The target is a Thermotogota ribosome-associated heat shock protein implicated in recycling the 50S subunit: MRLDKFLKTNRIIKRRTVAQEVAKAGLVKKDGRILKPSYEVKPGDILEVSYGRRTLKILVTDDMKYQILEERFRGDEDEESN

The starting binder is a nanobody (VHH): QVQLQESGGGLVQAGGSLRLSCAASGRTFSSYLMGWFRQAPGKEREFVAAVNKSGSRTYNADSVKGRFTISRDNAKNTVSLQMNSLKPEDTAVYYCAALVNGQGFGKINGYWGQGTQVTVSS

This is the structural model for those sequences.
């Protein structure tokens, strides 16, 4: 499943065109690497999705759904300092 | 609802090993993806490892990959974390969690244990 479709289907991002633009903007990462909208999502992937004031870290599950592992807010978490 | 109780924490020297255990009581244990999280002083809680409902698939944070192994026993309603090659940076309170599927943006939803302290001395 394409990354942009995965984000829309799981309602992480409501509109497919927005999911595509978020990924193009470099706001979806795996292991620190920016993913293209066409990236083929696999079970076991741990993805970071950023937009607005939020960053979600999610685990892709075997049914192509997800579990939230972490949530950070940009204004409240300006302490990624060690 | 499910109740979780961690055990097996303690003081260990760097390079050592420790095995954490989590006993579940209450509702159906096998209905949950189970995970371990940790929180060091002054830091936010972070994901460590997870195991799917059947125990057939595990997931690890990069910082512990190759060193920590999560497993579960659905007959005994337990989940375990084998921690090898421990480092001082692994020092934290470790929490067992029964996770609930997410929908959109939100907090980590699930049931949490009270935590067990792991201290790794240099």
């Amino acid at each position: 499943m394409r990354l942009d479709k995965f984000l829309k289907t799981n309602r992480i991002i409501k509109r497919r065109t927005v999911a595509q633009e978020v990924a193009k903007a470099g706001l979806v990462k795996k292991d620190g690497r920016i993913l293209k909208p066409s990236y083929e999502v696999k079970p076991g992937d741990i993805l970071e999705v950023s937009y607005g004031r939020r960053t979600l870290k999610i685990l892709v599950t075997d049914d192509m759904k997800y579990q939230i592992l972490e949530e950070r807010f940009r204004g409240d978490e300006d302490e990624e300092s060690n | 609802q499910v109740q979780l109780q961690e055990s097996g924490g303690g003081l260990v020297q760097a390079g050592g090993s420790l095995r954490l255990s989590c006993a579940a009581s209450g509702r159906t244990f096998s209905s949950y993806l189970m995970g371990w999280f940790r929180q060091a002083p002054g830091k936010e809680r972070e994901f460590v490892a997870a195991v799917n409902k059947s125990g057939s698939r595990t997931y690890n944070a990069d910082s512990v990959k190759g060193r920590f192994t999560i497993s579960r026993d659905n007959a005994k309603n337990t989940v375990s974390l084998q921690m090898n090659s421990l480092k001082p940076e692994d020092t934290a309170v470790y929490y067992c969690a029964a996770l609930v599927n997410g929908q959109g943006f939100g907090k980590i939803n699930g049931y949490w244990g009270q935590g067990t302290q792991v201290t790794v001395s240099s």

The site lies mostly on the target's strands, where hydrophobic Ile46, Leu59, Ile68 and Leu69 sit among charged residues such as Asp45, Asp62 and Glu70. Target Tyr66 and Gln67 offer hydrogen bonds to the binder's CDR3 loop. Numbering runs sequentially along each chain, without an antibody scheme. All structures and outcomes here are computed, and none comes from an experiment.

## Variant 1: positions 59 and 105

The mutations are p.Tyr59Ile in CDR2 and p.Phe105Asp in CDR3. The original tyrosine rests against target Gly44 and Leu59, and the phenylalanine against target Tyr51 and Arg54. Predicted affinity falls relative to the start. No reliable binding arrangement emerges, so lost aromatic packing is only a possible explanation.

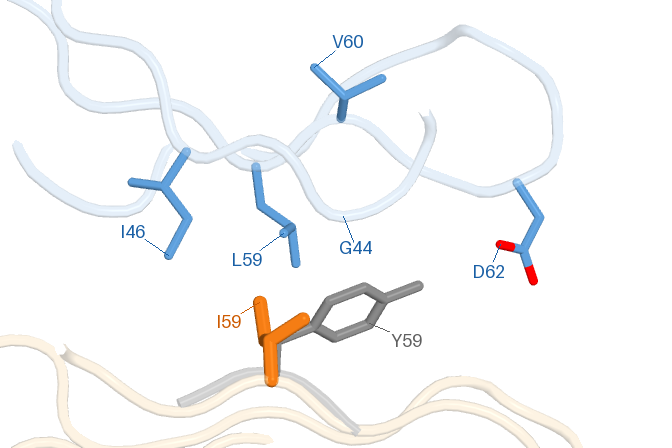
The p.Tyr59Ile mutation is overlaid on the earlier pose near target Gly44, Ile46 and Leu59, with the old side chain gray, the new one orange and target residues blue. Each close-up shows one of several predicted models, with close polar atoms joined by dashes; a bond that most other predictions lack is treated as absent in the text.

## Variant 2: positions 59 and 102

Here p.Tyr59Leu replaces the same tyrosine, while p.Gly102Thr changes a CDR3 glycine whose backbone hydrogen-bonds to target Tyr66. The pair is expected to hurt. The binder's placement is uncertain, though a branched threonine could restrict a loop shape that glycine allows.

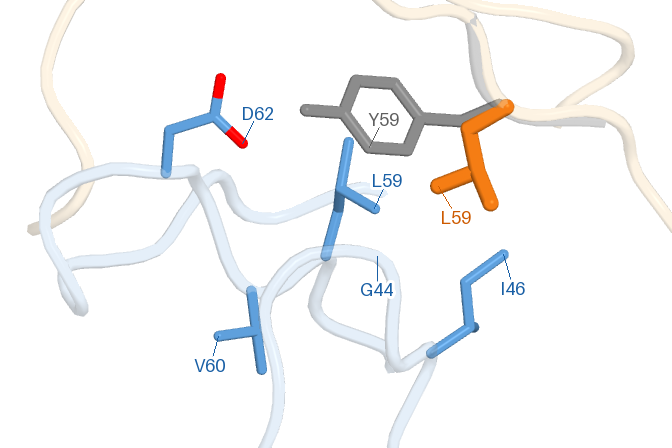
The earlier pose frames p.Tyr59Leu beside target Gly44, Ile46 and Leu59.

## Variant 3: positions 59 and 104

This variant combines p.Tyr59Arg, facing target Gly44 and Leu59, with p.Gly104Pro, at another backbone link to target Tyr66. It is expected to reduce affinity. Proline cannot donate a backbone hydrogen bond, but without a dependable model of the complex the cause stays open.

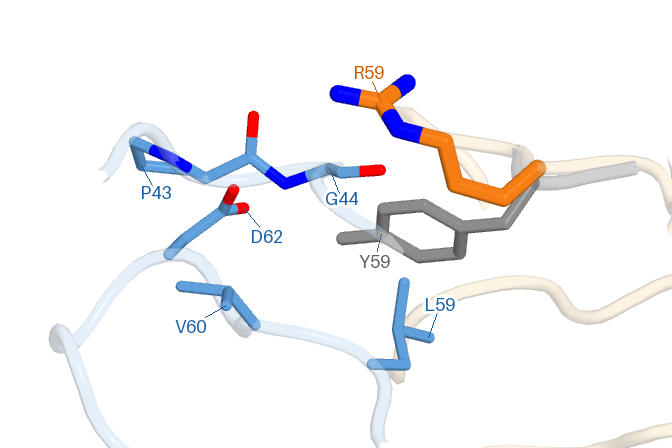
Target Pro43, Gly44 and Asp62 surround p.Tyr59Arg, placed on the earlier pose.

## Variant 4: positions 50 and 108

Two tryptophans enter through p.Ala50Trp and p.Ile108Trp. The CDR2 alanine only grazes target Leu59, while the CDR3 isoleucine lies against target Ile68 and Glu70. Predicted affinity drops, and the new contacts cannot be assigned. One or both rings may be too large for the available space.

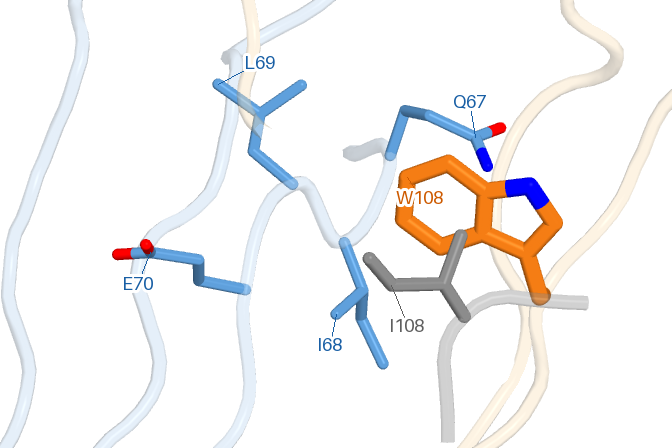
The p.Ile108Trp mutation appears with target Gln67 through Glu70.

## Variant 5: positions 50, 101 and 108

The same two sites receive p.Ala50Phe and p.Ile108Phe, joined by p.Asn101Ser at a CDR3 residue that hydrogen-bonds to target Gln67. The set is expected to hurt, leaving the start as the running best. The docking is unresolved, with ring bulk and serine's shorter reach both plausible causes.

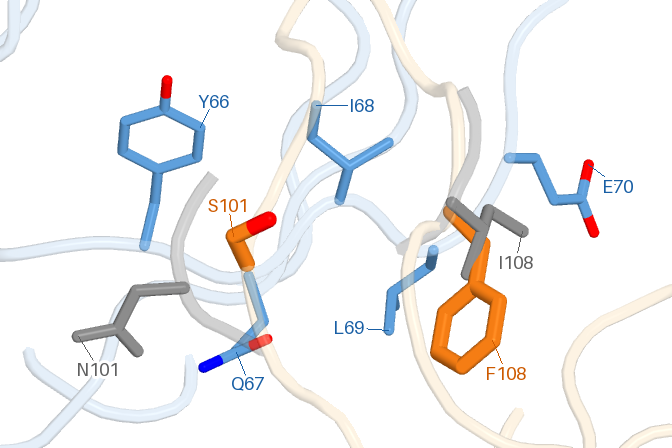
On the earlier pose, p.Ile108Phe and p.Asn101Ser are shown with target Tyr66 through Glu70.

## Variant 6: positions 33 and 52

In CDR1, p.Leu33Asn replaces a leucine that brushes target Leu59, Thr61 and Gln67. In CDR2, p.Asn52Met replaces an asparagine hydrogen-bonded to target Asp62. Predicted affinity rises, and this becomes the running best.

Binder Asn33 now hydrogen-bonds to target Gln67, while Met52 lightly meets target Thr61. Elsewhere, binder Glu44 gains a salt bridge to target Arg72, and Tyr59 reaches target Thr61 and the Asp62 backbone. An amide probably suits the polar glutamine better than leucine does, though neither mutation is tested alone.

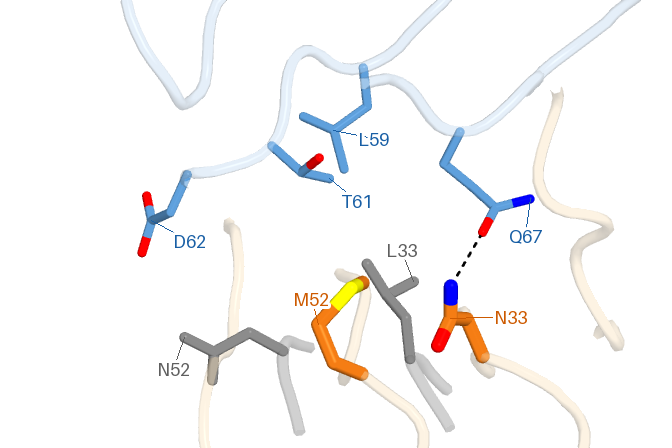
Target Leu59, Thr61, Asp62 and Gln67 are drawn around p.Leu33Asn and p.Asn52Met.

## Variant 7: positions 57, 99, 101 and 104

The mutations are p.Arg57Tyr in CDR2 and p.Leu99Tyr, p.Asn101Tyr and p.Gly104Asp in CDR3. The arginine forms a salt bridge with target Asp62, and the leucine leans on target Gln67. The asparagine skims target Tyr66 and Gln67, and the glycine backbone bonds to that tyrosine.

Predicted affinity falls sharply, with no trustworthy pose. Removing a charge pair while crowding the loop could explain it.

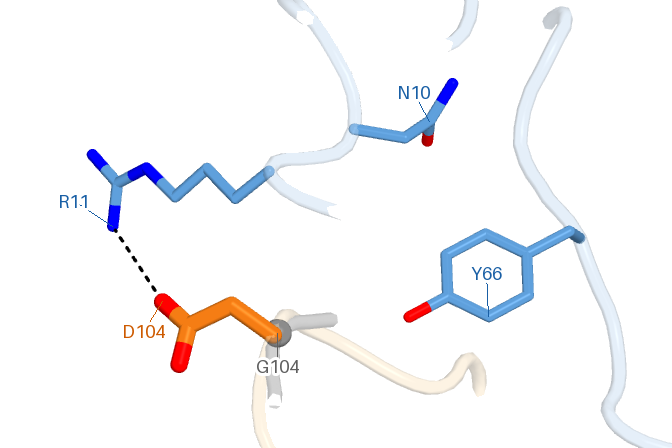
The p.Gly104Asp mutation is shown near target Asn10, Arg11 and Tyr66.

## Variant 8: positions 99 and 103

Within CDR3, p.Leu99Ile reshapes the side chain against target Gln67, and p.Gln103Trp enlarges one that hardly reaches target Tyr66. Together they are expected to reduce affinity. The modelled interface is too uncertain to say whether isoleucine's branching or tryptophan's size matters more.

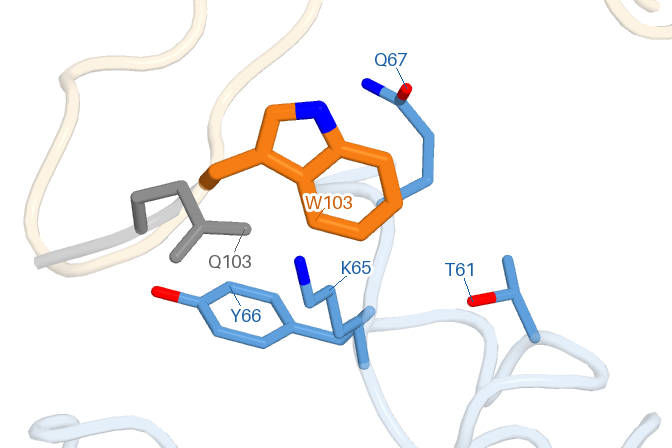
Target Thr61, Lys65, Tyr66 and Gln67 accompany p.Gln103Trp.

## Variant 9: positions 99 and 105

Next come p.Leu99Pro, at the contact with target Gln67, and p.Phe105Gly, whose ring lies on target Arg11, Ile12 and Ile13 in the running best. Predicted affinity declines. No clear complex emerges, but stiffening one part of CDR3 and loosening another might disturb its shape.

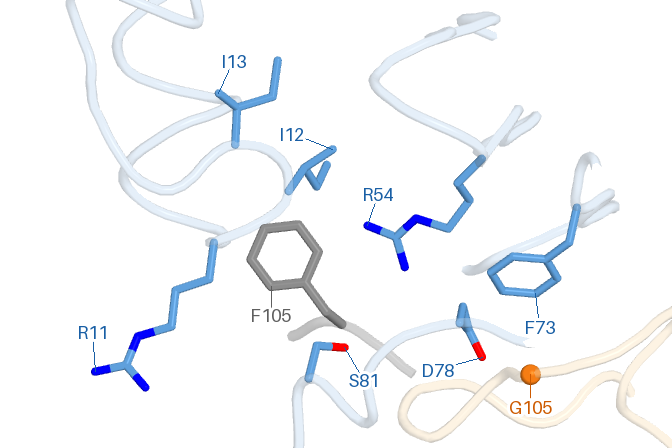
The p.Phe105Gly mutation is laid onto the earlier pose beside target Arg11, Ile12 and Ile13.

## Variant 10: positions 104, 105, 107 and 110

CDR3 takes p.Gly104Pro, p.Phe105Tyr, p.Lys107Arg and p.Gly110Ala. The first three original residues contact target Tyr66, the Arg11 to Ile13 stretch and Phe73, respectively, while the last has no stable partner. Predicted affinity is about unchanged, and the running best stays.

None of the new residues holds a lasting contact, and binder Ile108 lets go of target Ile68 and Glu71. This suggests that those contacts contribute little.

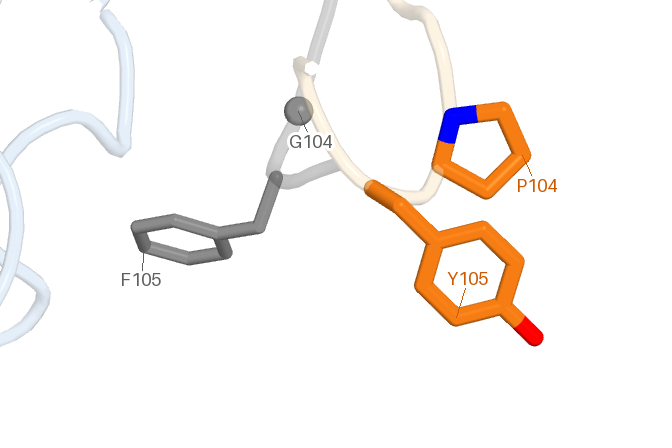
The old binder is laid onto the new pose to show p.Phe105Tyr and p.Gly104Pro, with no target residue close enough to draw.

## Variant 11: positions 101, 103, 104 and 105

Now p.Gly104Pro and p.Phe105Tyr come with p.Asn101Asp and p.Gln103Gly, which replace residues in faint contact with target Tyr66. Predicted affinity holds roughly level, so the set is not kept.

Binder Asp101 hydrogen-bonds to target Gln67. The backbones of binder Gly102 and Gly103 bond to target Tyr66, and that of Val100 to target Ile68. Lost contacts with target Glu71, Phe73 and Arg11 to Ile13 may offset these gains.

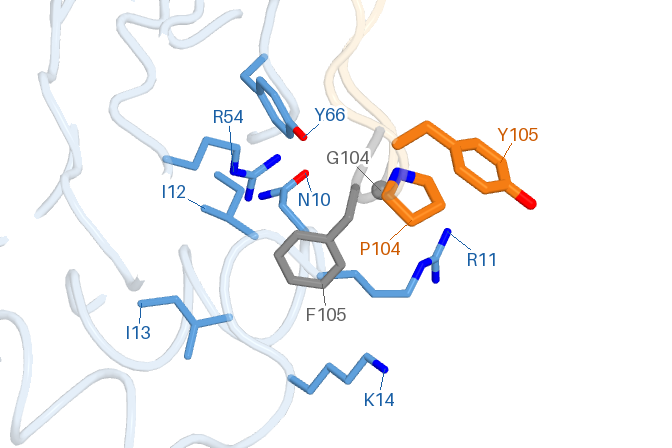
Target Asn10 through Lys14, Arg54 and Tyr66 are shown with p.Phe105Tyr and p.Gly104Pro.

## Variant 12: positions 99, 105 and 106

With p.Leu99Tyr and p.Phe105Leu, the side chains facing target Gln67 and Arg11 to Ile13 change. Alongside them, p.Gly106Ser replaces a glycine that grazes target Arg54, Glu71 and Phe73. The combination is expected to hurt badly. Its geometry is unreliable, but it shares Tyr99 with variant 7, hinting that a ring fits poorly at that binder position.

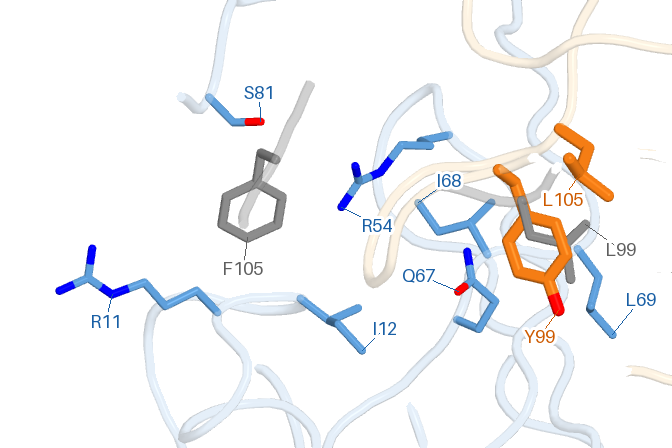
Overlaid on the earlier pose, p.Phe105Leu and p.Leu99Tyr appear with target Arg11, Ile12, Gln67 and Leu69.

## Variant 13: positions 33, 99 and 104

Both p.Asn33Thr and p.Leu99Thr alter partners of target Gln67, one hydrogen-bonding and one packing. The third mutation, p.Gly104Trp, sits at a backbone bond to target Tyr66. Predicted affinity falls. The binder cannot be placed with confidence, though the threonines may be too short to engage the glutamine.

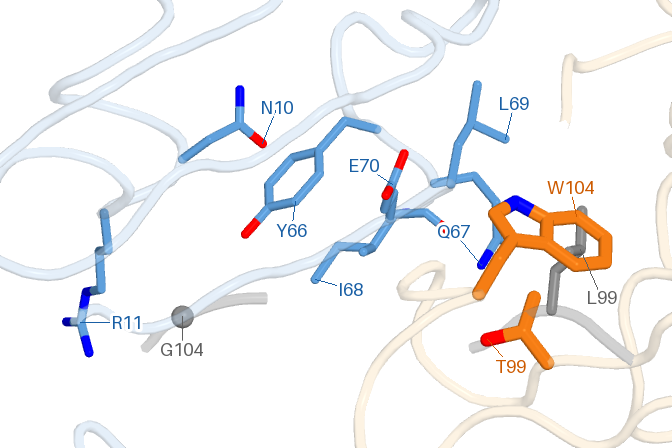
The earlier pose carries p.Gly104Trp and p.Leu99Thr near target Asn10, Arg11 and Tyr66 through Glu70.

## Variant 14: positions 59 and 101

Two acids arrive with p.Tyr59Glu and p.Asn101Asp. The tyrosine covers target Gly44, Leu59 and Thr61 and bonds to the target's Asp62 backbone, while the asparagine just reaches target Tyr66 and Gln67. The pair is expected to enhance affinity and is carried forward.

The pose shifts. Binder Asp101 hydrogen-bonds to target Gln67 and lies against target Lys65, whose positive charge plausibly suits it. Binder Glu59 meets target Gly44 and Ile46, and framework Phe47 engages target Glu70. Such gains apparently outweigh lost salt bridges to target Asp62 and Arg72, and the new acids' closeness to target Asp31 and Asp63.

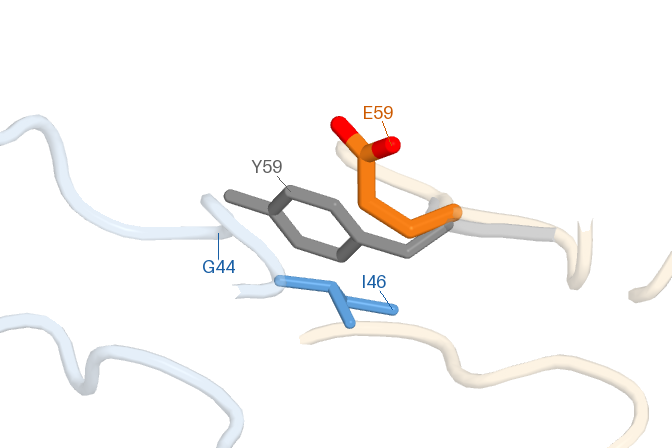
With the old binder laid onto the new pose, p.Tyr59Glu is shown beside target Gly44 and Ile46.

## Variant 15: positions 59, 102 and 108

Here p.Glu59Leu removes the acid near target Asp31, p.Gly102Ala adds a methyl group where the backbone pairs with target Tyr66, and p.Ile108Gln changes a neighbor of target Ile68. Predicted affinity rises, giving a new running best.

The new leucine nestles against target Gly44, Ile46 and Leu59. Binder Ala102 keeps the backbone bond and adds packing against target Tyr66 and Ile68, while Gln108 retains its predecessor's contact. Closer nonpolar fit and less repulsion may both contribute, even as binder Arg57 loses a salt bridge to target Asp45.

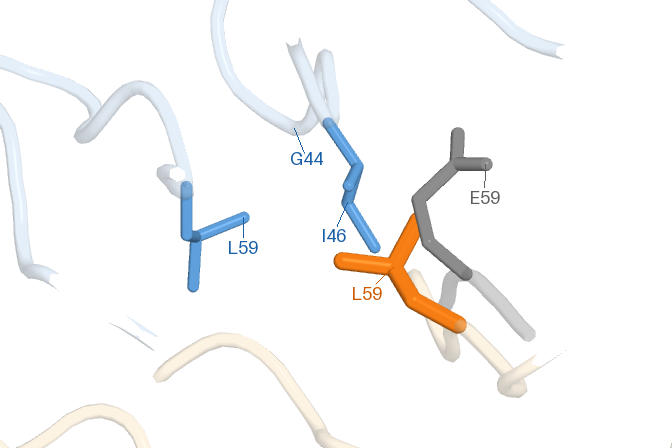
Target Gly44, Ile46 and Leu59 surround the binder's p.Glu59Leu mutation.

## Variant 16: positions 59, 103, 105 and 110

The mutation p.Leu59Glu returns an acid to the patch of target Gly44, Ile46 and Leu59. It comes with p.Gln103Gly, at a residue skimming target Asn10 and Tyr66, and with p.Phe105Tyr and p.Gly110Ala, at residues without stable partners. The set is expected to help, and all four join the running best.

The binder repositions, restoring the bridge from Arg57 to target Asp45 and bringing Leu99 onto target Leu69, while Gln108 leaves target Ile68. Binder Glu59 touches target Ile46 but again sits near target Asp31. The new CDR3 residues make no persistent contacts, so the benefit may be indirect, through loop shape or pose.

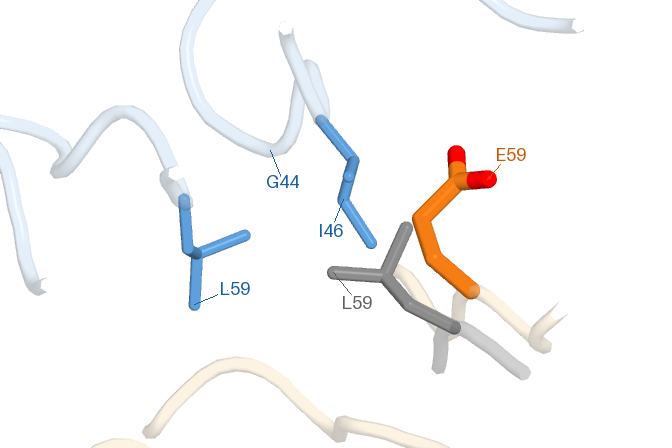
The binder's p.Leu59Glu mutation is drawn with target Gly44, Ile46 and Leu59.

## Variant 17: positions 101 and 109

In CDR3, p.Asp101Asn neutralizes the residue contacting target Lys65 and Gln67, and p.Asn109Arg replaces one resting on target Ile68. Predicted affinity falls. The contacts with target Gln67 and Ile68 survive, but the one with Lys65 disappears. That suggests an acid is useful beside the lysine, although the added arginine could also be responsible.

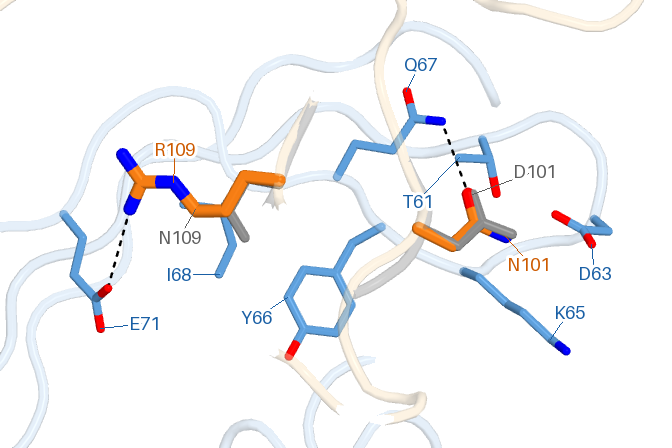
Target Lys65, Gln67, Ile68 and Glu71 appear with p.Asp101Asn and p.Asn109Arg.

## Variant 18: positions 57, 59, 99 and 109

In CDR2, p.Arg57Ile replaces the partner of target Pro43, Gly44 and Asp45, and p.Glu59Pro changes a contact with target Ile46. In CDR3, p.Leu99Glu alters the residue on target Gln67 and Leu69, and p.Asn109Asp the one on target Ile68. Together they are expected to reduce affinity greatly.

In the shifted pose, binder Ile57 makes only glancing contacts, Pro59 meets target Leu59, Glu99 keeps only its packing with target Gln67, and Asp109 disengages. Binder Phe47 also loses target Glu70. A new hydrogen bond from binder Ser54 to target Asp62 seemingly cannot make up for the lost salt bridge and packing.

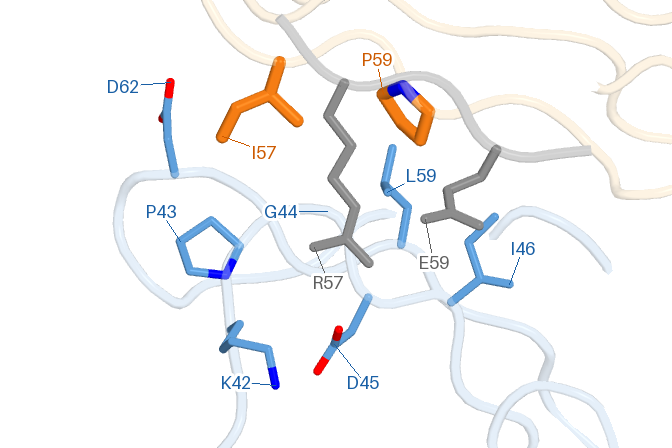
The p.Arg57Ile and p.Glu59Pro mutations are shown with target Lys42 through Ile46, Leu59 and Asp62.

## What this target wants

The overall best is variant 16, with predicted affinity far above that of the start: QVQLQESGGGLVQAGGSLRLSCAASGRTFSSYNMGWFRQAPGKEREFVAAVMKSGSRTENADSVKGRFTISRDNAKNTVSLQMNSLKPEDTAVYYCAALVDAGGYGKQNAYWGQGTQVTVSS

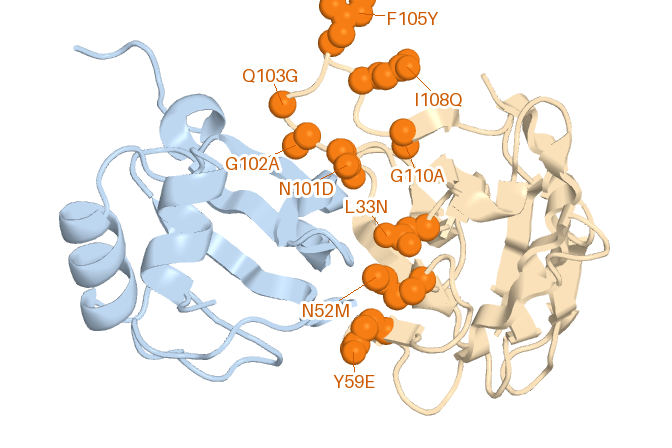
The final complex shows the target in pale blue and the binder in pale orange, with side chains that differ from the start as orange spheres.

The predictions favor a CDR3 that follows the target strand from Lys65 to Leu69. That means leucine at binder position 99 against target Gln67 and Leu69, aspartate at 101 beside target Lys65 and Gln67, and a small alanine at 102 pairing with the target's Tyr66 backbone. Binder Asn33 supplies an amide for the same glutamine, and Asn109 rests on target Ile68.

They also favor nonpolar cover next to that strand. Binder Phe37 sits on target Leu69, Phe47 on target Ile46 and Leu69, and Met52 on target Pro43, Gly44, Leu59 and Thr61. Salt bridges join binder Arg57 to target Asp45, binder Glu44 to target Arg72, and binder Lys65 to target Asp31. Binder position 59 depends on context, with both leucine and glutamate appearing in improved variants, while positions 103 to 107 end up without lasting contacts.

The predictions argue most consistently against replacing binder Leu99, since every variant that does so fares worse. They also disfavor removing binder Arg57 and placing large aromatics at both 50 and 108. Because the mutations always come in groups, each of these preferences is an inference from combinations.